The target is a DeoR family transcriptional regulator from Brochothrix thermosphacta.

Target sequence: MLKEERHKLILNELDATGLFDLKAFSRAYEMSEMTLYRDLQYLETTGKLIRISGGAKLLPIDSCVVCHKQPQSKRQRITLHLISGVEKKACCAHCALIYLEKHMKEVQQIF

Starting antibody Fv, numbered sequentially along each chain: VH: EVQLLESGGGLVQPGGSLRLSCAASGFSFNLYIMSWVRQAPGKGLEWVSAIIGNKGRTYYADSVKGRFTISRDNSKNTLYLQMNSLRAEDTAVYYCARMRVSRGRYADLWGRGTLVTVSS VL: QSVLTQPPSVSAAPGQKVTISCSGSSSNIGKKGVSWYQQLPGTAPKLLIYDNSNRPSGIPDRFSGSKSGTSATLGITGLQTGDEADYYCGTWDSSGKYAVFGGGTKLTVL

This is the structural model for those sequences.
Amino acid sequence: MLKEERHKLILNELDATGLFDLKAFSRAYEMSEMTLYRDLQYLETTGKLIRISGGAKLLPIDSCVVCHKQPQSKRQRITLHLISGVEKKACCAHCALIYLEKHMKEVQQIF
Amino acid sequence: EVQLLESGGGLVQPGGSLRLSCAASGFSFNLYIMSWVRQAPGKGLEWVSAIIGNKGRTYYADSVKGRFTISRDNSKNTLYLQMNSLRAEDTAVYYCARMRVSRGRYADLWGRGTLVTVSS
Amino acid sequence: QSVLTQPPSVSAAPGQKVTISCSGSSSNIGKKGVSWYQQLPGTAPKLLIYDNSNRPSGIPDRFSGSKSGTSATLGITGLQTGDEADYYCGTWDSSGKYAVFGGGTKLTVL
């Protein structure tokens, strides 16, 4: 299975159930746990999941990409559009600037 | 719309052959483990076979090993079950199912089924 | 072959509660996630519960699942005549490569 296909499947399973079990997935799809571990490391940088012991969890779509808190007001939420097409949320301007400082080459626009 | 639709069932004599098809639509078929599950009239569900992803390994229930072959054509979003050396006990409704994986392994999407009758 | 044991039938009155058991072993239910399926008369199975207790979107909360040791239980509260169906538990086999199903339980709503 190609890396991109594998990542898409991991995200689809997370979207469906909110949880990814690394050992179960490795056994079912006959993939190495190390490959899946590296996939989860990479996918965590997209902000759609948090790694946990034995797998990953889905973050709520409106969680702050920096502090992981839910924004108290949707009007105060800041959206960062990445060149990849991915959207990230920040709960305030401070968190948005922290993200930008680390990922400036990846961010296309902010609003 | 996310769908699975089986076809190819019918009446066949013992020792005969039949090929079932399952057309998938509305999802990335090539990514998923797909299964055949059968149900004899008045009986429960019996897992028959599974195929893992693109060029993935195939698995069979002992009752069908050597007689049935699962395959897929990802360019046509179609799952197949080739059934050879059919026996009366193979008479059942055959379901196509999409498998999901989390802590368990479960079928979240089922087709309507296609009836196979093996009788002289 | 079924390695999961279910009662052949259960019944209860409309509005009442029923439970359906599924008994397995330490190598399947004891270590693996359990799913539950509803099969209405003349229809394909439908997923009710996955990972022991989780409901897919669209399944009402009067359907519940639990697991204890090597047994799983499907609970249905507020029974309706439309709940008359066959119910199957499912899990992985001991190798983690195959699916196995219980023998099924016919629910009658009297």

All structures and binding effects described here are inferred by computation, not observed in experiments.

The first step changes heavy Arg100 to Thr in CDR-H3, where the arginine lies against target Glu13 and Ala16 and forms a salt bridge with Glu13. The variant is a far poorer predicted binder than the starting design and is dropped. No reliable binding pose emerges, which suggests that the starting interface depends on the reach or charge of this arginine.

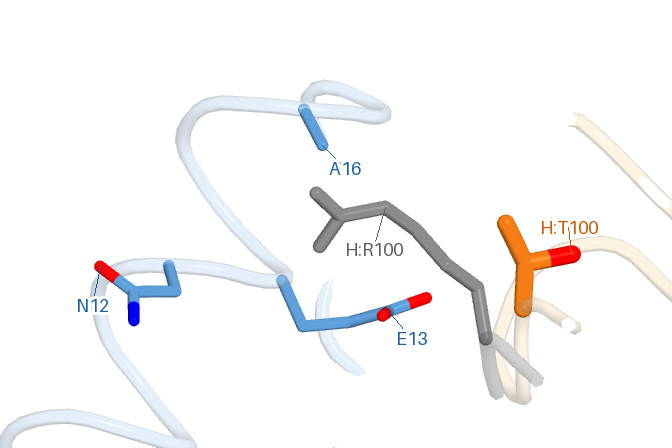
Heavy Arg100 to Thr near target Asn12, Glu13 and Ala16, with the old side chain in gray, the new one in orange and target residues in blue. These views use one predicted model apiece and draw its polar contacts as dashes; some don't hold up in repeat predictions, and the text doesn't count them.

Heavy Leu31, in CDR-H1, rests on target Glu5 and Lys8. Changing Leu31 to Phe is predicted to be severely damaging, so leucine stays. The complex cannot be modelled with confidence; a rigid aromatic ring may be too bulky for this spot on the target helix.

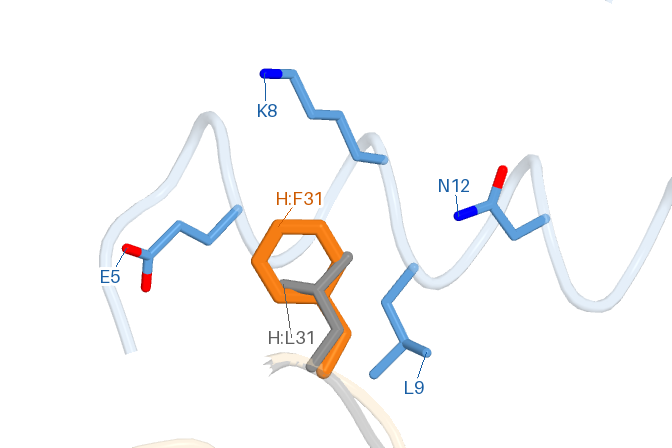
Heavy Leu31 to Phe, with target Glu5, Lys8, Leu9 and Asn12.

The next substitution is heavy Ile52 to Met, at a CDR-H2 position touching target Tyr29 and Glu30. It underperforms in silico and is set aside. The pose becomes uncertain, perhaps because a long, flexible side chain fits beside Tyr29 less well than a compact, branched one.

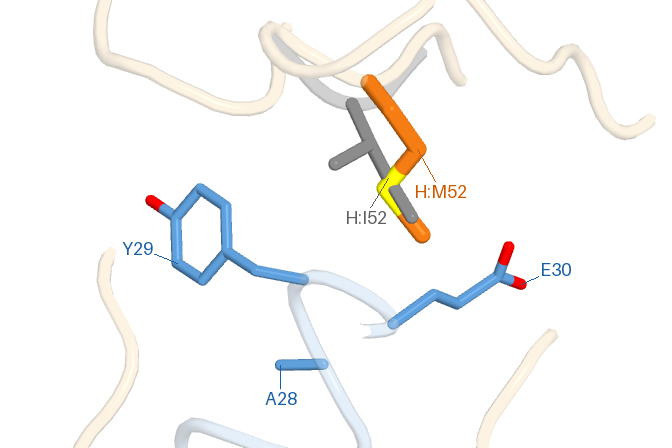
Heavy Ile52 to Met, with target Ala28, Tyr29 and Glu30.

Heavy Tyr32 to His alters a CDR-H1 residue that contacts target Leu9 and hydrogen-bonds to Asn12. This is computed to be unfavorable, and the starting design remains the best so far. There is no dependable pose to inspect, but the smaller, more polar ring plausibly cannot cover the same stretch of helix.

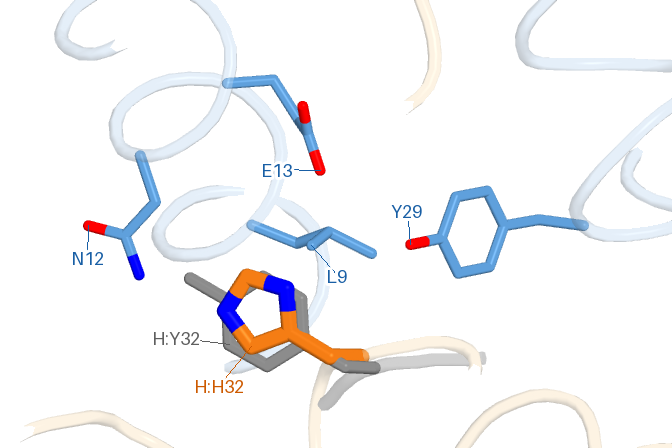
Heavy Tyr32 to His, with target Leu9, Asn12, Glu13 and Tyr29.

One step combines heavy Ile52 to Val, Asn54 to Gly and Met99 to Glu with light Lys32 to Tyr. Ile52 touches target Tyr29 and Glu30, Asn54 has no steady contact, Met99 grazes Tyr29, and light Lys32 sits near the like-charged target Arg27. The result is a better predicted binder, and all four substitutions are carried forward. Val52 keeps the Tyr29 contact, Gly54 brushes target Met1, Glu99 has no steady partner, and light Tyr32 lies against Arg27. The backbone of heavy Val101 also gains a hydrogen bond to target Glu13. Replacing charge repulsion with aromatic packing could explain the gain, though no substitution is tested alone.

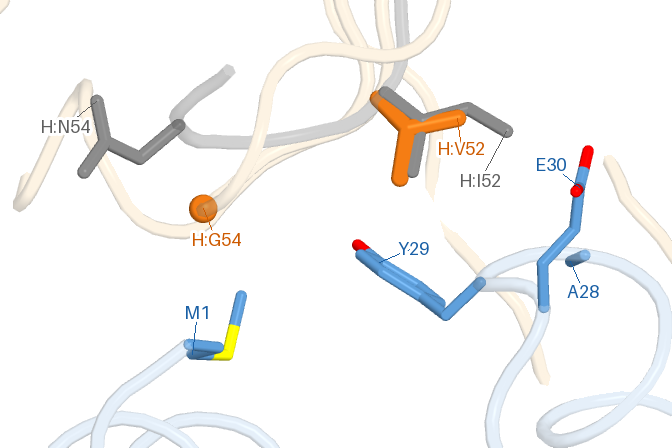
Heavy Ile52 to Val and Asn54 to Gly, with target Met1, Ala28, Tyr29 and Glu30.

Heavy Ser28 to Leu, Ser102 to Ala and Arg103 to Lys then enter together with light Ser95 to Thr. Beforehand, Ser28 hydrogen-bonds to target Lys8, Ser102 touches Thr17, Arg103 touches Leu19, and light Ser95 just reaches Arg27. The set underperforms the best design so far in silico and is discarded. Leu28 only skims target Asn12, Ala102 loosely meets Thr17, Asp21 and Ala24, Lys103 rests on Asp21, and light Thr95 stays marginal at Arg27. Losing the serine hydroxyls on the heavy chain may contribute, but the effects cannot be separated.

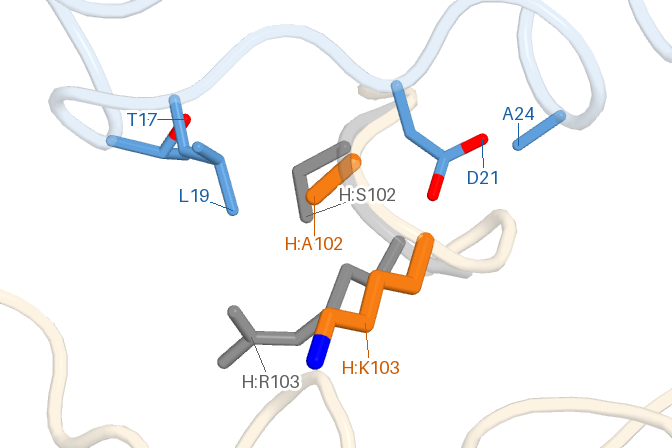
Heavy Arg103 to Lys and Ser102 to Ala, with target Thr17, Leu19, Asp21 and Ala24.

Another step makes heavy Ser28 to Thr, Val52 to Ile, Gly54 to Asn and Arg100 to Thr. The outgoing residues supply, respectively, a hydrogen bond to target Lys8, packing on Tyr29, a faint contact with Met1, and the Glu13 salt bridge with packing on Glu13 and Ala16. The combination is computed to be strongly unfavorable and is not kept. Ile52 still meets Tyr29, but Thr28 and Asn54 have no steady contacts, Thr100 barely reaches target Glu13 and Thr17, and heavy Tyr32 loses its bond to Asn12. Polar contacts disappear with little in return, a likely cost that cannot be assigned to one substitution.

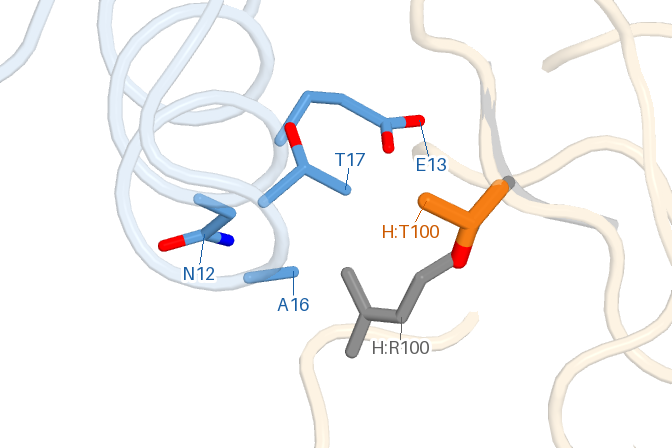
Heavy Arg100 to Thr, with target Asn12, Glu13, Ala16 and Thr17.

Heavy Tyr106 to Leu changes a CDR-H3 residue that only grazes target Thr17. It is predicted to be advantageous and joins the best design so far. Leu106 has no steady target contact, but heavy Ser102 now nestles against target Phe20 and Asp21 and hydrogen-bonds to the Asp21 backbone, while heavy Val101 leaves Tyr29. The benefit seems indirect, with the smaller side chain letting the loop settle differently.

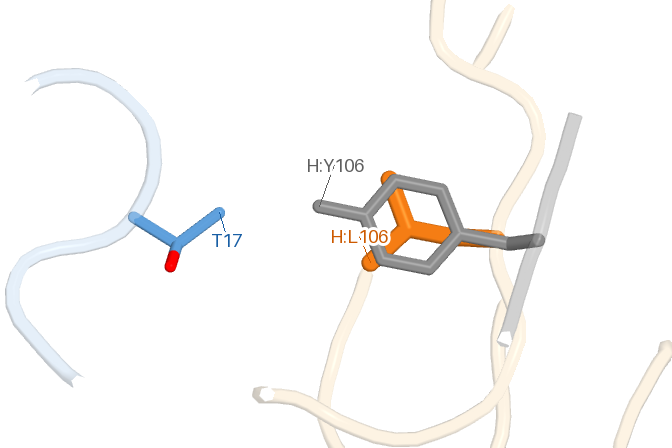
Heavy Tyr106 to Leu, with target Thr17.

In the same loop, heavy Val101 sits on target Ala24, Phe25 and Ala28. Val101 to Met gives a much poorer predicted binder, so valine is retained. Met101 contacts Phe25, Ala28 and Tyr29 and makes a backbone hydrogen bond to Glu13, and light Tyr50 gains a bond to the target Thr17 backbone. However, heavy Ser102 loses its hold on Phe20 and Asp21, suggesting that the longer side chain displaces the loop.

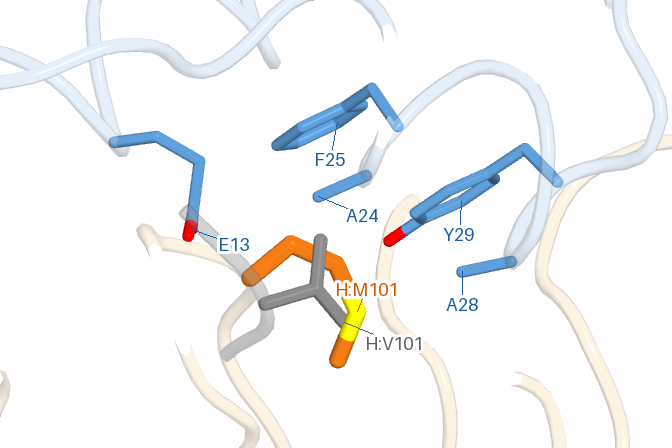
Heavy Val101 to Met, with target Glu13, Ala24, Phe25, Ala28 and Tyr29.

Heavy Arg100 to Thr is now made alone in the design carrying Leu106, where the arginine still touches target Ala16 and pairs with Glu13. The variant outperforms the best design so far in silico and replaces it. Thr100 fits against target Glu13 and Thr17. CDR-H1 also rearranges: heavy Leu31 and Tyr32 pack on Asn12, and the Leu31 backbone hydrogen-bonds to it, while heavy Ser28 releases Lys8 and heavy Asn30 and Leu31 release Glu5. The same substitution was very damaging to predicted binding at the start, so the intervening changes, perhaps through the new Ser102 contacts, appear to make the salt bridge dispensable.

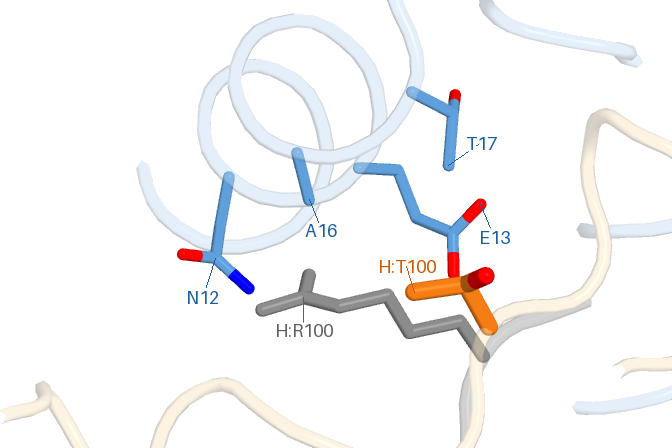
Heavy Arg100 to Thr, with target Asn12, Glu13, Ala16 and Thr17.

Heavy Arg103 lies along target Thr17 and Leu19 and hydrogen-bonds to the Thr17 backbone. Arg103 to Thr is predicted to be highly damaging and is left out. Thr103 touches both residues but lacks the hydrogen bond, probably for want of reach. Heavy Val101 and light Tyr50 gain some packing, but the backbone bonds from heavy Leu31 to target Asn12 and heavy Gly53 to target Tyr29 vanish, as does the heavy Tyr32 contact with Ala16.

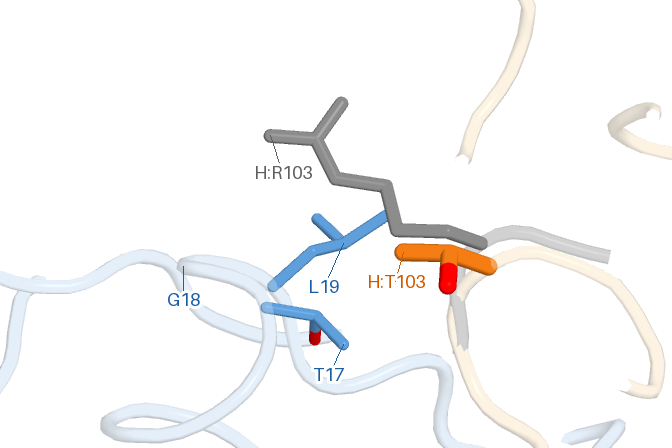
Heavy Arg103 to Thr, with target Thr17, Gly18 and Leu19.

The following step is heavy Ser102 to Arg. The serine bonds to target Glu13 through both backbone and side chain, bonds to the Asp21 backbone, and packs against Phe20 and Asp21. The variant underperforms by a wide margin in silico and is dropped. No credible pose is found; despite the acidic neighbors, there is probably too little room for arginine.

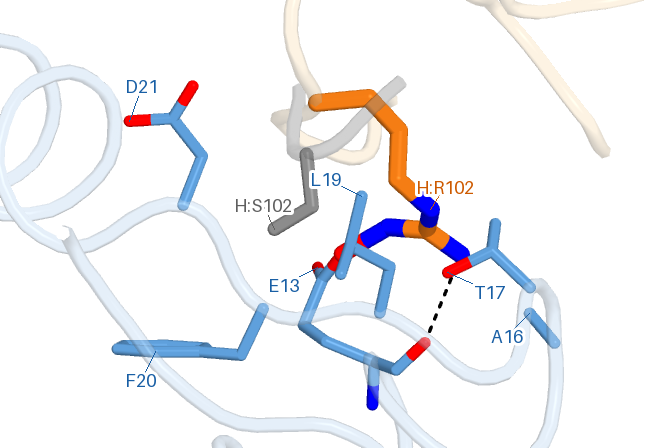
Heavy Ser102 to Arg, with target Glu13, Ala16, Thr17, Leu19, Phe20 and Asp21.

Heavy Ser102 to Val puts a compact, nonpolar side chain into that same network around target Glu13, Phe20 and Asp21. It is computed to be very unfavorable, and serine stays. The pose is again unresolved. Valine is branched and has no hydroxyl, so the site likely needs both small size and hydrogen bonding.

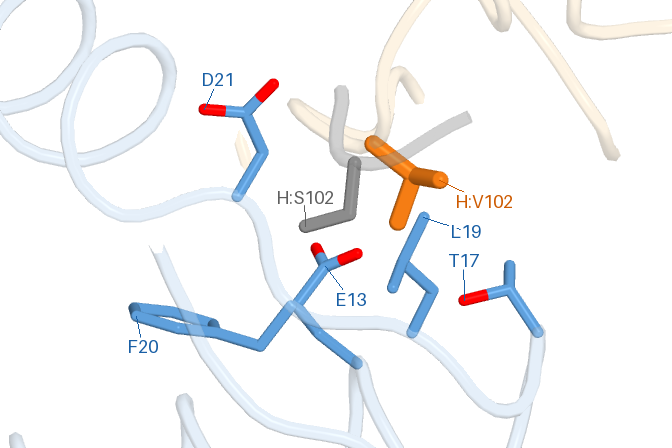
Heavy Ser102 to Val, with target Glu13, Thr17, Leu19, Phe20 and Asp21.

Heavy Tyr32 now covers target Asn12 and Ala16. Tyr32 to Lys yields a far poorer predicted binder and is not adopted. Lys32 only brushes Asn12, Ala16 and Tyr29, and heavy Gly53 loses its bond to Tyr29, despite extra packing by heavy Val101 and Ser102. Together with the histidine result, this points to a need for a broad aromatic surface.

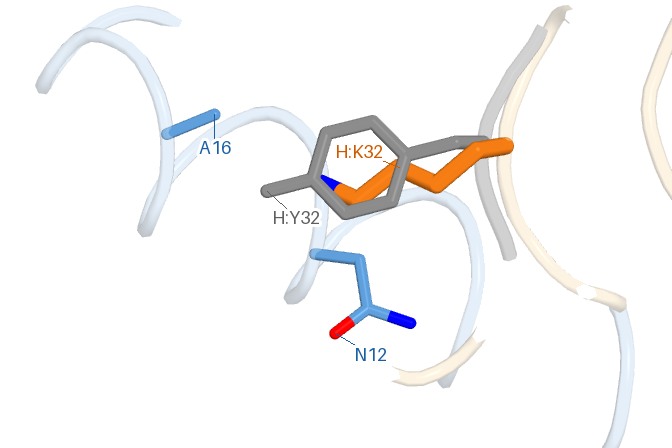
Heavy Tyr32 to Lys, with target Asn12 and Ala16.

Heavy Thr100 to Leu replaces the residue resting on target Glu13 and Thr17. The substitution is predicted to be severely damaging, so threonine remains. Leu100 touches only Glu13. CDR-H1 returns to its earlier arrangement, with heavy Leu31 on target Glu5 and heavy Tyr32 on Leu9 and bonded to Asn12, giving up the Leu31 contacts with Asn12 and the Tyr32 contact with Ala16. Leucine seems to offer neither threonine's close fit nor arginine's compensating charge.

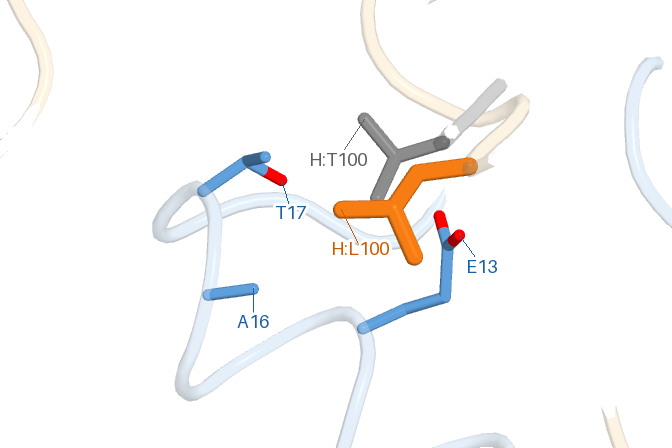
Heavy Thr100 to Leu, with target Glu13, Ala16 and Thr17.

Heavy Leu31 to Ile, Ile33 to Pro and Ser102 to Val are next combined with light Gly96 to Ala. Leu31 contacts target Lys8, Leu9 and Asn12, Ile33 touches Tyr29, Ser102 holds Glu13, Phe20 and Asp21, and the light Gly96 backbone bonds to Arg27. The set is computed to be strongly unfavorable and is discarded. It gives no trustworthy pose. Val102 alone had a similar effect, so little can be learned about the other three.

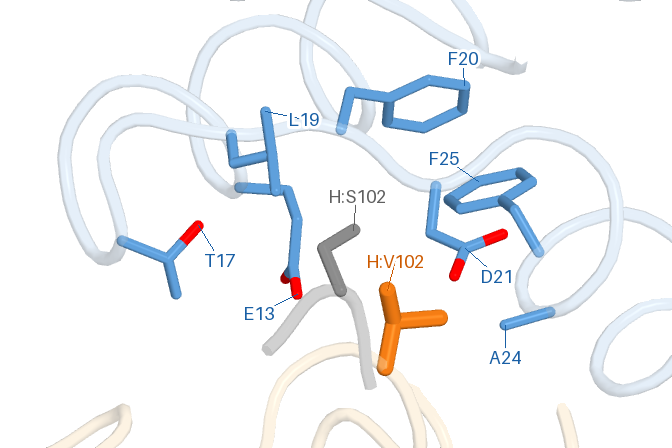
Heavy Ser102 to Val, with target Glu13, Thr17, Leu19, Phe20, Asp21, Ala24 and Phe25.

A further step pairs heavy Asn30 to Ser, Gly54 to Tyr and Thr100 to Arg with light Trp92 to Ser. Asn30 and Gly54 each skim target Leu9, Thr100 sits on Glu13 and Thr17, and light Trp92 lightly touches Arg27 and Ala28. The variant greatly underperforms in silico and is not kept. The pose shifts: Tyr54 meets target Met1 and Met31, Arg100 regains Ala16 and the Glu13 salt bridge, and neither new serine makes steady contact. Heavy Leu31 and Tyr32 give up their packing on Asn12 and revert toward Glu5 and Leu9. Undoing Thr100 probably contributes, though the other substitutions may matter too.

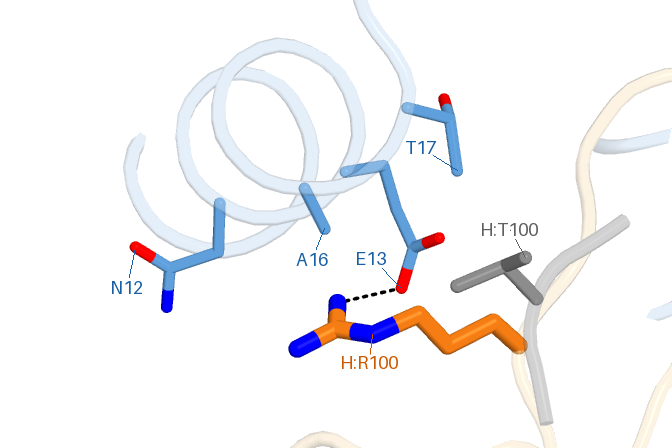
Heavy Thr100 to Arg, with target Asn12, Glu13, Ala16 and Thr17.

The best design overall carries heavy Ile52 to Val, Asn54 to Gly, Met99 to Glu, Arg100 to Thr and Tyr106 to Leu, plus light Lys32 to Tyr. It is a far better predicted binder than the start, with a confidently modelled interface.

Final sequence: VH: EVQLLESGGGLVQPGGSLRLSCAASGFSFNLYIMSWVRQAPGKGLEWVSAIVGGKGRTYYADSVKGRFTISRDNSKNTLYLQMNSLRAEDTAVYYCARETVSRGRLADLWGRGTLVTVSS VL: QSVLTQPPSVSAAPGQKVTISCSGSSSNIGKYGVSWYQQLPGTAPKLLIYDNSNRPSGIPDRFSGSKSGTSATLGITGLQTGDEADYYCGTWDSSGKYAVFGGGTKLTVL

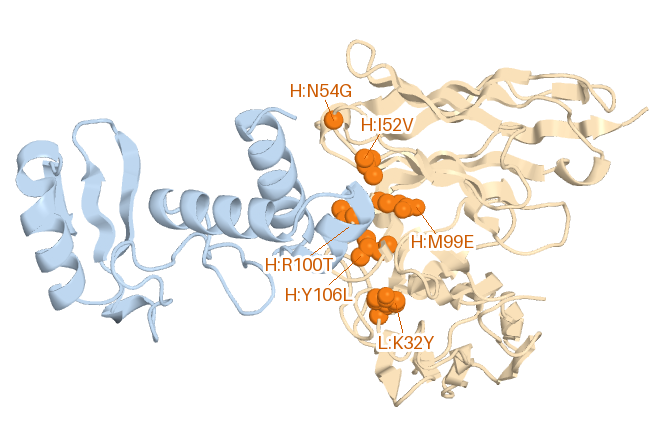
The whole final complex, with the target in pale blue, the binder in pale orange and side chains that differ from the start as orange spheres.

The predictions favor a binder whose CDR-H3 fits closely between target Glu13 and Ala28. This calls for compact valine at heavy 101, a small hydroxyl-bearing serine at 102 for Glu13 and Asp21, and arginine at 103 to reach the Thr17 backbone. Threonine at heavy 100 is favored only in the later design, which includes Leu106; the starting design prefers arginine. Along the target helix from Lys8 to Ala16, leucine at heavy 31 and tyrosine at heavy 32 are preferred.

Around target Tyr29, the best design uses branched hydrophobic residues at heavy 33 and 52 and a backbone bond from heavy Gly53. Heavy Arg57, heavy Tyr59 and light Lys97 meet target Glu30, although they were never varied. Light Tyr32 and the light Gly96 backbone engage target Arg27, where a facing positive charge seems best avoided. The predictions also disfavor bulkier or longer replacements at heavy 31, 52, 101 and 102, leucine at 100, histidine or lysine at heavy 32, and shortening Arg103 to threonine.